# Side-chain substitutions in a minibinder against a phage tail protein

The target is a phage tail protein from Enterobacterales, possibly a single domain of it.

Target sequence: MKKLPLNVLYRLYKAEVGDTIDNTYVRLTGGWMTNDDRSVDNNGLLQIGPIYQFAFKDLSDGQYYQTSQAAKDVIVPDSFGYSVVRYKEPFSDPSNYPLSVNTCQYSTIAVSVAEYTEALEP

Starting binder sequence: MKKKKRKWAELHFFYSNGKVSILIEYDLDGEERSISFSVSSKGMSEDDLKKIALRRLREYLRR

Predicted starting complex, target first:
Amino acid sequence: MKKLPLNVLYRLYKAEVGDTIDNTYVRLTGGWMTNDDRSVDNNGLLQIGPIYQFAFKDLSDGQYYQTSQAAKDVIVPDSFGYSVVRYKEPFSDPSNYPLSVNTCQYSTIAVSVAEYTEALEP
Amino acid sequence: MKKKKRKWAELHFFYSNGKVSILIEYDLDGEERSISFSVSSKGMSEDDLKKIALRRLREYLRR
Repeated sequence: MKKLPLNVLYRLYKAEVGDTIDNTYVRLTGGWMTNDDRSVDNNGLLQIGPIYQFAFKDLSDGQYYQTSQAAKDVIVPDSFGYSVVRYKEPFSDPSNYPLSVNTCQYSTIAVSVAEYTEALEP
Repeated sequence: MKKKKRKWAELHFFYSNGKVSILIEYDLDGEERSISFSVSSKGMSEDDLKKIALRRLREYLRR
């Protein structure tokens, strides 16, 4: 299982498609996942904000990888018994902990206007 | 030689561990936009995944 430091993943997240980070990682396409779960999780931590997912190619092994992380708030005690730790962006935790990245296979399909128009019908 | 279809969106499929992450890049009123989600790829053809992706986009745009 491969893990990369968050500071590498953060730079990949901020990069444009086609950019190379550390002469090693090529940013591929990514985007925000649709996620309706904005409630607390099973541990009582508030989960708000969407999940960002992106792919990259690792030039050192020639493989495609994907990873994701949520932009979310976590409720923790403050001086009045409550506080909120908010990640402004995914992958931006200052602790720079390693995060798992998963090998993947990649393909693409173009969609015609007729196919999209059908998807938009009531 | 295939007849070229008019492109308005592009679906990207990232297959890993029996799941597929689907990224939809699309045009809305001249703006490029995107959404993504993951589903099981077990028992799914790429055509099945395409239909799922377009249904999810439709539901997303109706909100």

All structures and binding effects described here are computed predictions, and none is measured.

## The first strand and its neighbors

Under W8->Y, predicted binding to the target is essentially unaffected. On the binder's first strand, W8 only grazes target V111 and Y116, whereas tyrosine rests against target V113. Either ring seems acceptable, and the starting design remains the parent.

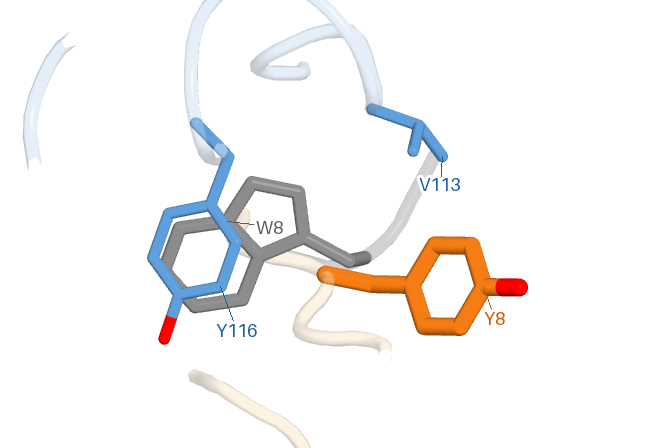
W8->Y near target V113 and Y116, with the old binder laid onto the new pose; close-ups show old side chains in gray, new ones in orange and target residues in blue. Here and below, any dashes link polar atoms that lie close in one sampled model; some don't hold up in repeat predictions, and the text doesn't count them.

With E10->Q/H12->V/S34->R, the binder is predicted to bind the target less avidly. The mutant cannot be placed reliably. In the parent, binder E10 and S34 make only marginal contact, but H12 lies against target T29, Y106 and T108 and hydrogen-bonds to Y106. Valine cannot form that bond, a plausible but untested cause.

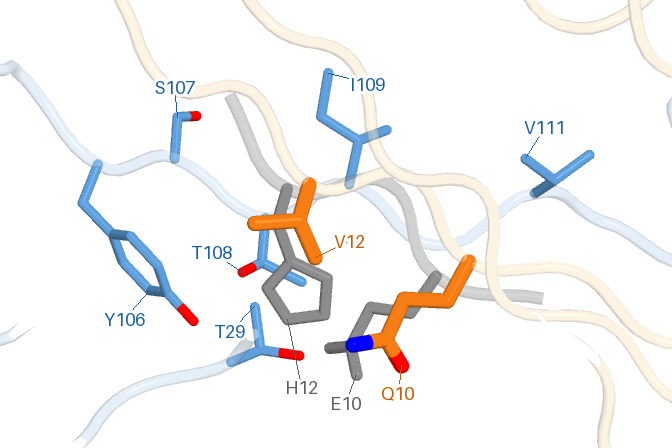
H12->V and E10->Q with target T29, Y106, T108 and I109.

A9->H/L23->G/R58->I is predicted to weaken binding, again without a dependable pose. In the parent, binder A9 pairs its backbone with target V111, L23 covers target T29 and G30, and helical R58 meets target A119. Histidine could crowd the strand pairing and glycine could loosen the binder's second strand, but their effects cannot be separated.

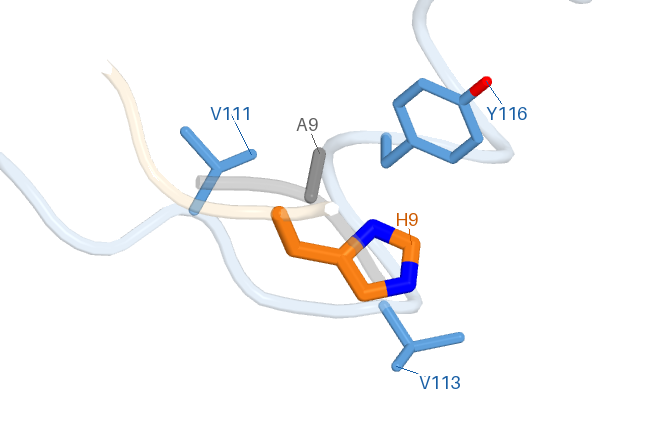
A9->H with target V111, V113 and Y116.

F13->D/N17->W yields a far looser binder in the prediction, and its position on the target is uncertain. Binder F13 originally pairs with the backbone of target S107 and covers I109, while N17, in a loop, merely brushes target N102. Putting a charge against the nonpolar I109 is the likelier liability.

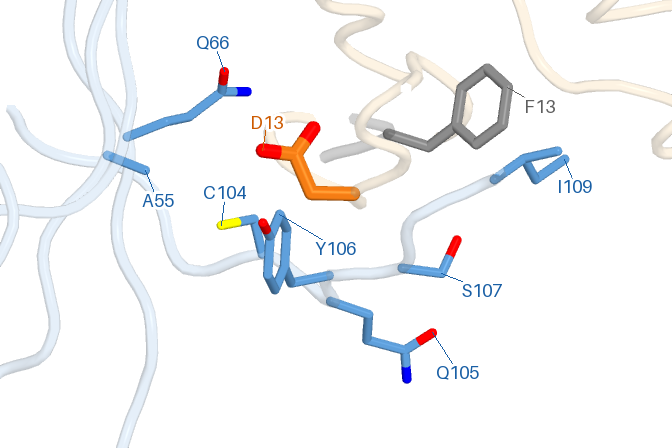
F13->D near target S107 and I109, with the mutant laid onto the parent's pose.

## The face of the sheet

Predicted binding places K7->P/F14->L/S38->R above the parent. Binder L14 keeps the phenylalanine's contacts with target A55 and Y106, exchanging T29 and C104 for Q53. R38, on the third strand, gains a backbone hydrogen bond to target N35, while P7, in a loop, has no lasting contact. Binder L23 now reaches target M33, although the end of the binder's helix loses packing. No single substitution can be credited, and all three enter the new parent.

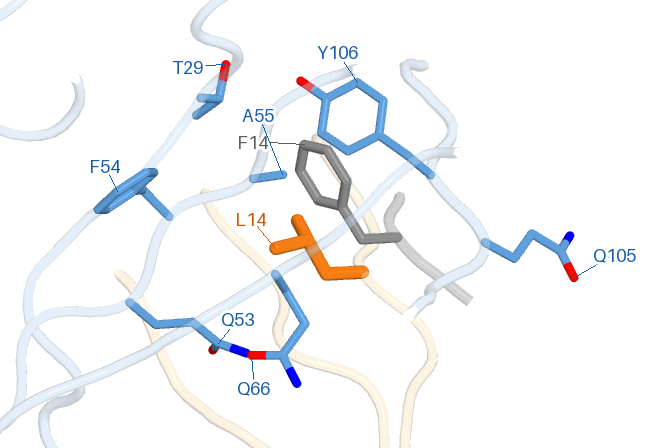
F14->L with target T29, Q53, A55 and Y106.

The L14->F/D27->L mutant is expected to bind more weakly than this parent. The restored ring regains target T29 and C104, and binder L27, on the second strand, forms a backbone hydrogen bond to target Y116. Yet binder H12 loses its bond to target T108, L23 leaves target M33, and R38 releases target N35. These losses may outweigh the gains.

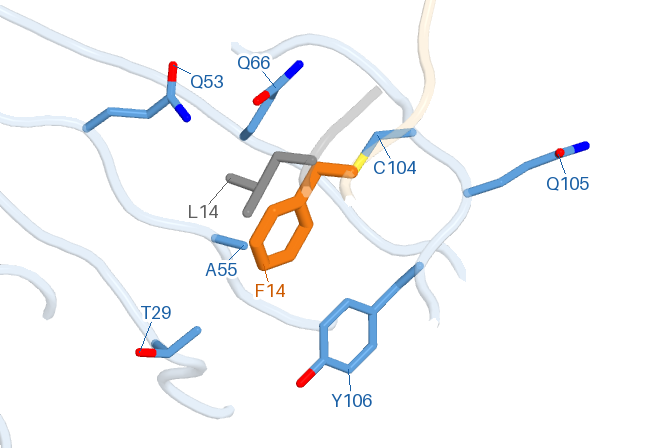
L14->F with target T29, A55, C104 and Y106.

Under L11->M/L14->F/K50->Y, computed binding is worse. Binder M11 reproduces the leucine's backbone pairing with target I109 and packing on V111, and F14 resumes its earlier contacts. On the helix, Y50 spreads over target I109, V111 and E115, but replaces the lysine's salt bridge to E115 with a neutral hydrogen bond. Binder L54 also leaves target V111. Wider contact may be poor compensation for the charge pair.

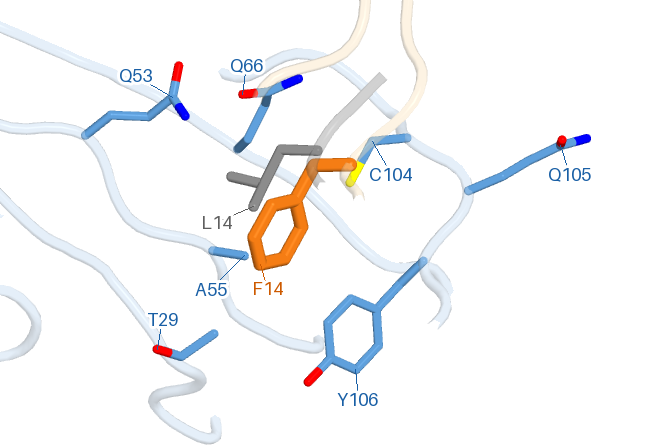
L14->F with target Q53, A55, C104 and Y106.

With L23->V, the binder is predicted to bind more avidly. Valine retains target T29 and G30 while giving up M33. Elsewhere, binder L14 gains target C104, and S16 and S21 hydrogen-bond to target T103 and Q66, respectively, though binder H12 and S36 lose some contacts. A compact, β-branched residue suits a strand and may let the sheet settle against this flat, glycine-containing surface. The mutant becomes the parent.

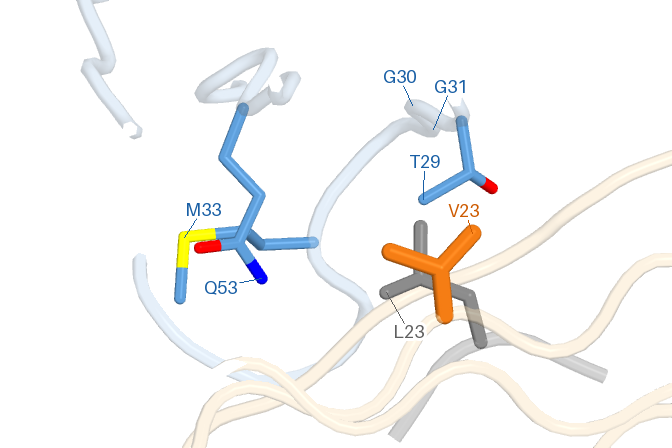
L23->V with target T29, G30 and M33.

## The helix and the margins of the sheet

S34->G/Y60->E/L61->K leaves predicted binding about unchanged. Binder G34 loses the serine's hydrogen bond to the backbone of target G30, and E60 loses the tyrosine's packing on target T34. K61, like the leucine, scarcely reaches target Y116. These peripheral contacts appear dispensable, or are offset by new ones such as binder R38 bonding to target Q53. The parent is retained.

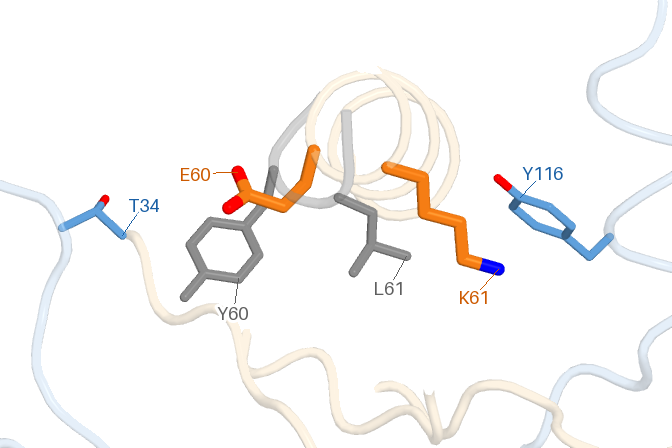
L61->K and Y60->E with target T34 and Y116.

Y15->N/L54->D/L57->A yields a much looser modelled complex. Binder N15 still pairs with the backbone of target Q105 but no longer packs against that residue. On the helix, D54 and A57 largely give up the leucines' contacts with target V111 and Y116. Binder E46 and K50 also lose their polar links to target S107 and E115, suggesting that nonpolar packing holds the helix in place.

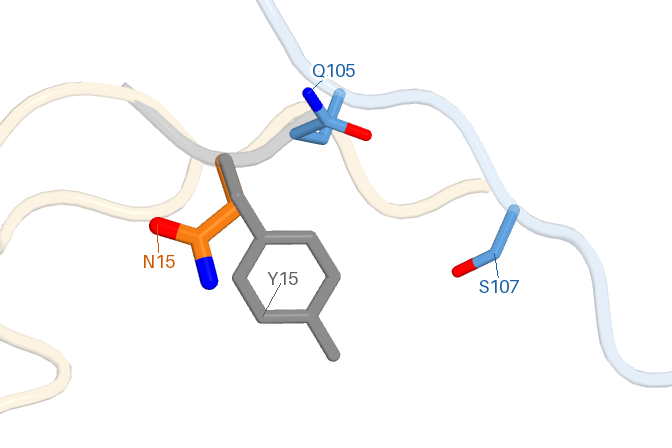
Y15->N with target Q105 and S107.

The prediction puts V20->A/K50->Y far below the parent. Binder Y50 touches target I109 and hydrogen-bonds to E115, again at the expense of the salt bridge. Neither residue at binder position 20, on the second strand, has steady target contact, so alanine may act by weakening the binder's own fold. The contacts alone do not explain so large a decline.

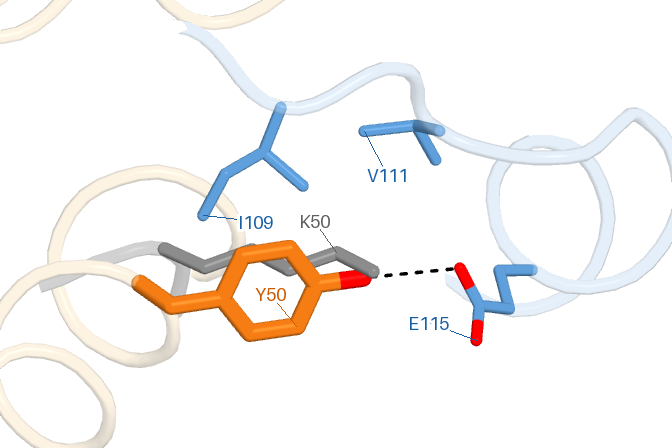
K50->Y with target I109, V111 and E115.

The A9->K/L57->E mutant is expected to bind far more weakly than the parent. Binder K9 preserves the backbone pairing with target V111, but its side chain packs on Y116 instead of V111. E57 barely reaches target Y116, which the leucine had covered. Charged groups are probably ill suited to this hydrophobic patch.

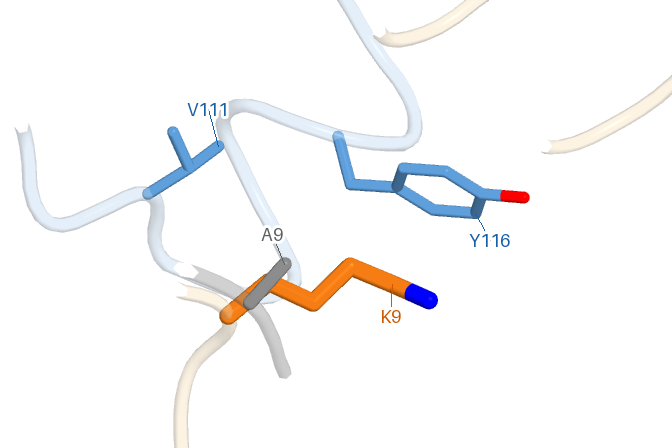
A9->K with target V111 and Y116.

Under E46->M, predicted binding is worse. Methionine keeps this helix position against target I109 but loses the glutamate's hydrogen bond to target S107. Because the substitution is made alone, it offers fairly direct evidence that the polar group is useful here.

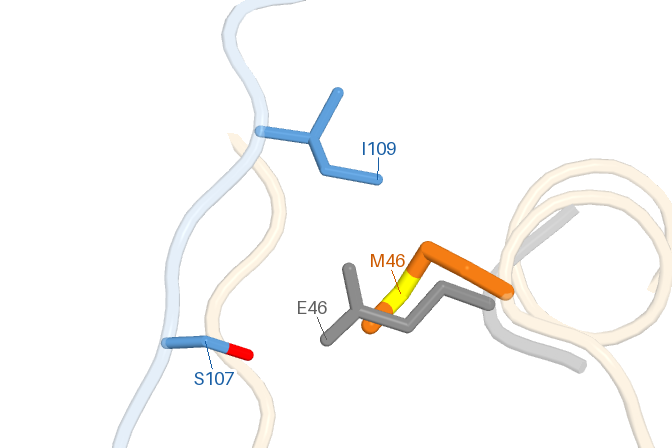
E46->M with target S107 and I109.

With S34->Q, the binder is predicted to bind about as before. Glutamine makes the same hydrogen bond as serine to the backbone of target G30, while gains and losses elsewhere appear to balance. This third-strand position seems tolerant of side-chain length, and the parent keeps its serine.

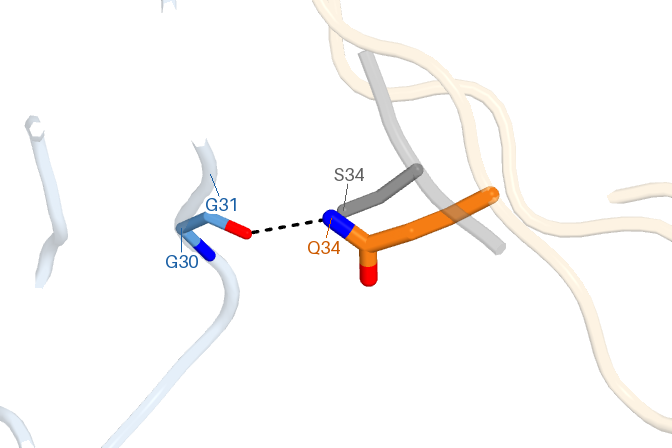
S34->Q with target G30 and G31.

## The paired strand and adjoining surfaces

W8->Y/A9->I/L14->F is predicted to strengthen binding. Binder Y8 gives up the tryptophan's contact with target Y116, but I9 now packs on both V111 and Y116 while keeping its backbone pairing. F14 trades target Q66 for T29, and binder F13 and K50 gain packing on target S107 and I109, respectively. The earlier results at binder positions 8 and 14 make isoleucine's fuller nonpolar coverage an attractive explanation, though it is never tested alone. This mutant becomes the parent.

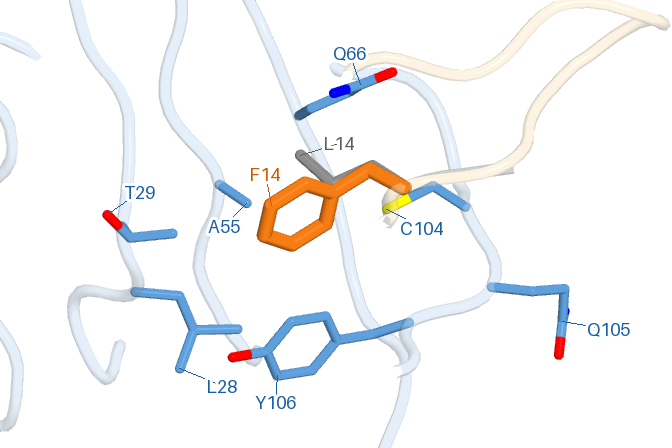
L14->F with target T29, A55, C104 and Y106.

Y15->L/L54->N/R56->N yields a far looser binder in the model. Binder L15 maintains both backbone pairing and packing with target Q105, and R56 had only grazed target N35. N54, however, abandons target V111 and A119 for Y116, and binder E46 loses its bond to target S107. A polar residue at position 54 is again suspect, although both mutants that carry one also lack binder Y15.

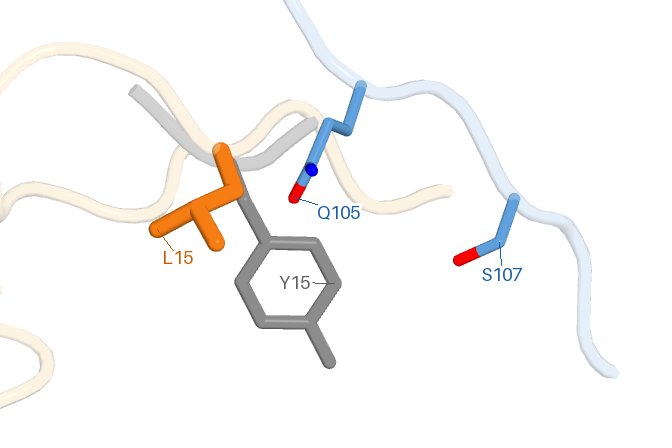
Y15->L with target Q105 and S107.

Computed binding ranks S21->A/D27->L above the parent. On the binder's second strand, A21 forfeits the serine's hydrogen bond to target Q53, and neither residue at position 27 has lasting target contact. Binder R38 gains packing on target M33, while I35 leaves target T34. These shifts do not readily explain the improvement, and D27->L has also appeared in a mutant predicted to be weaker. Both substitutions are carried forward.

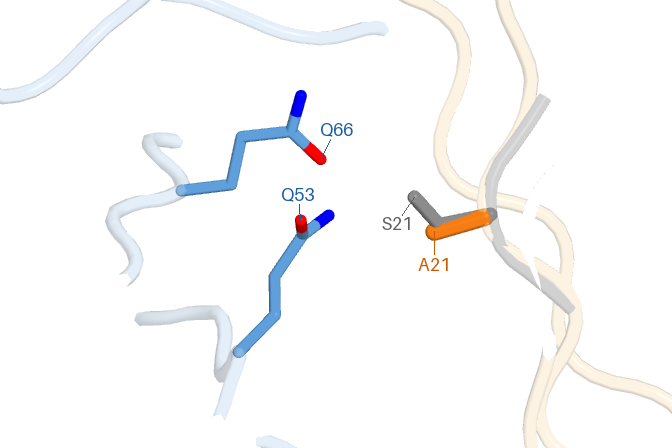
S21->A with target Q53 and Q66.

The L11->A/F14->L/E46->Q mutant is expected to bind much more weakly than the parent. Binder A11 still pairs with target I109 but no longer reaches V111, L14 trades target T29 for Q66, and Q46 nearly loses touch with target S107 and I109. Binder R38 also loses a salt bridge to target D36. Since L14 has served in earlier parents, positions 11 and 46 are the likelier causes.

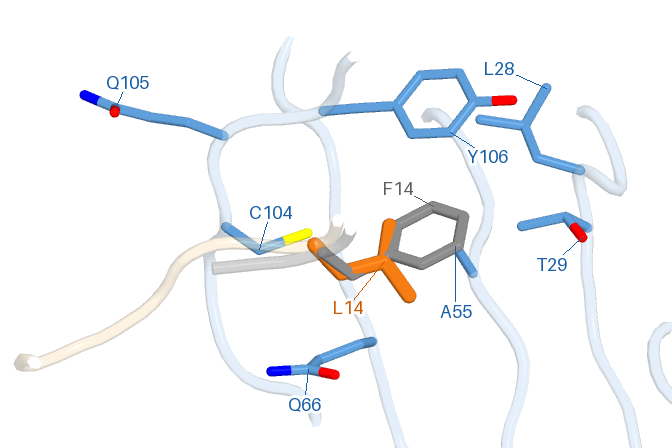
F14->L with target T29, A55, Q66 and Y106.

## What the target asks of a binder

The best design carries K7->P/W8->Y/A9->I/S21->A/L23->V/D27->L/S38->R. It is predicted to bind far better than the starting design, with a confidently modelled interface.

Final binder sequence: MKKKKRPYIELHFFYSNGKVAIVIEYLLDGEERSISFRVSSKGMSEDDLKKIALRRLREYLRR

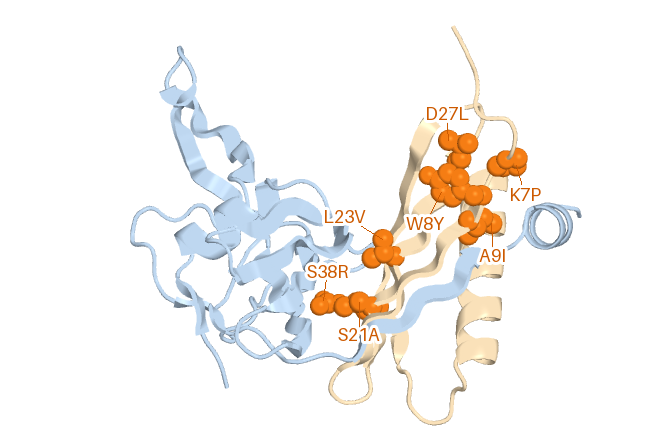
The whole final complex, with the target in pale blue, the binder in pale orange and side chains that differ from the start as orange spheres.

The predictions favor a binder strand whose positions 9, 11, 13 and 15 pair with the backbone of target V111, I109, S107 and Q105, respectively. Its side chains are best kept substantial and uncharged: I9 and L11 over target V111, F13 over target I109, and Y15 against target Q105. On the strand's other face, binder H12 combines packing with a hydrogen bond to target Y106, and position 14 takes phenylalanine or leucine against target A55 and Y106, with neither consistently ahead.

Farther across the sheet, compact V23 is preferred to leucine over target T29 and G30, and binder R38 reaches target M33, D36 and Q53. On the helix, the predictions favor E46 for bonding to target S107, K50 for a salt bridge with target E115, and leucines at 54 and 57, near target V111 and Y116. Binder positions 8, 34, 60 and 61 appear tolerant.

The predictions argue against placing charged or polar side chains on the hydrophobic surface of target I109, V111 and Y116, shrinking the residues that cover it, or trading the helix's polar links for bulk. Most of these preferences rest on combined substitutions, and only binder positions 8, 23, 34 and 46 are tested by single changes.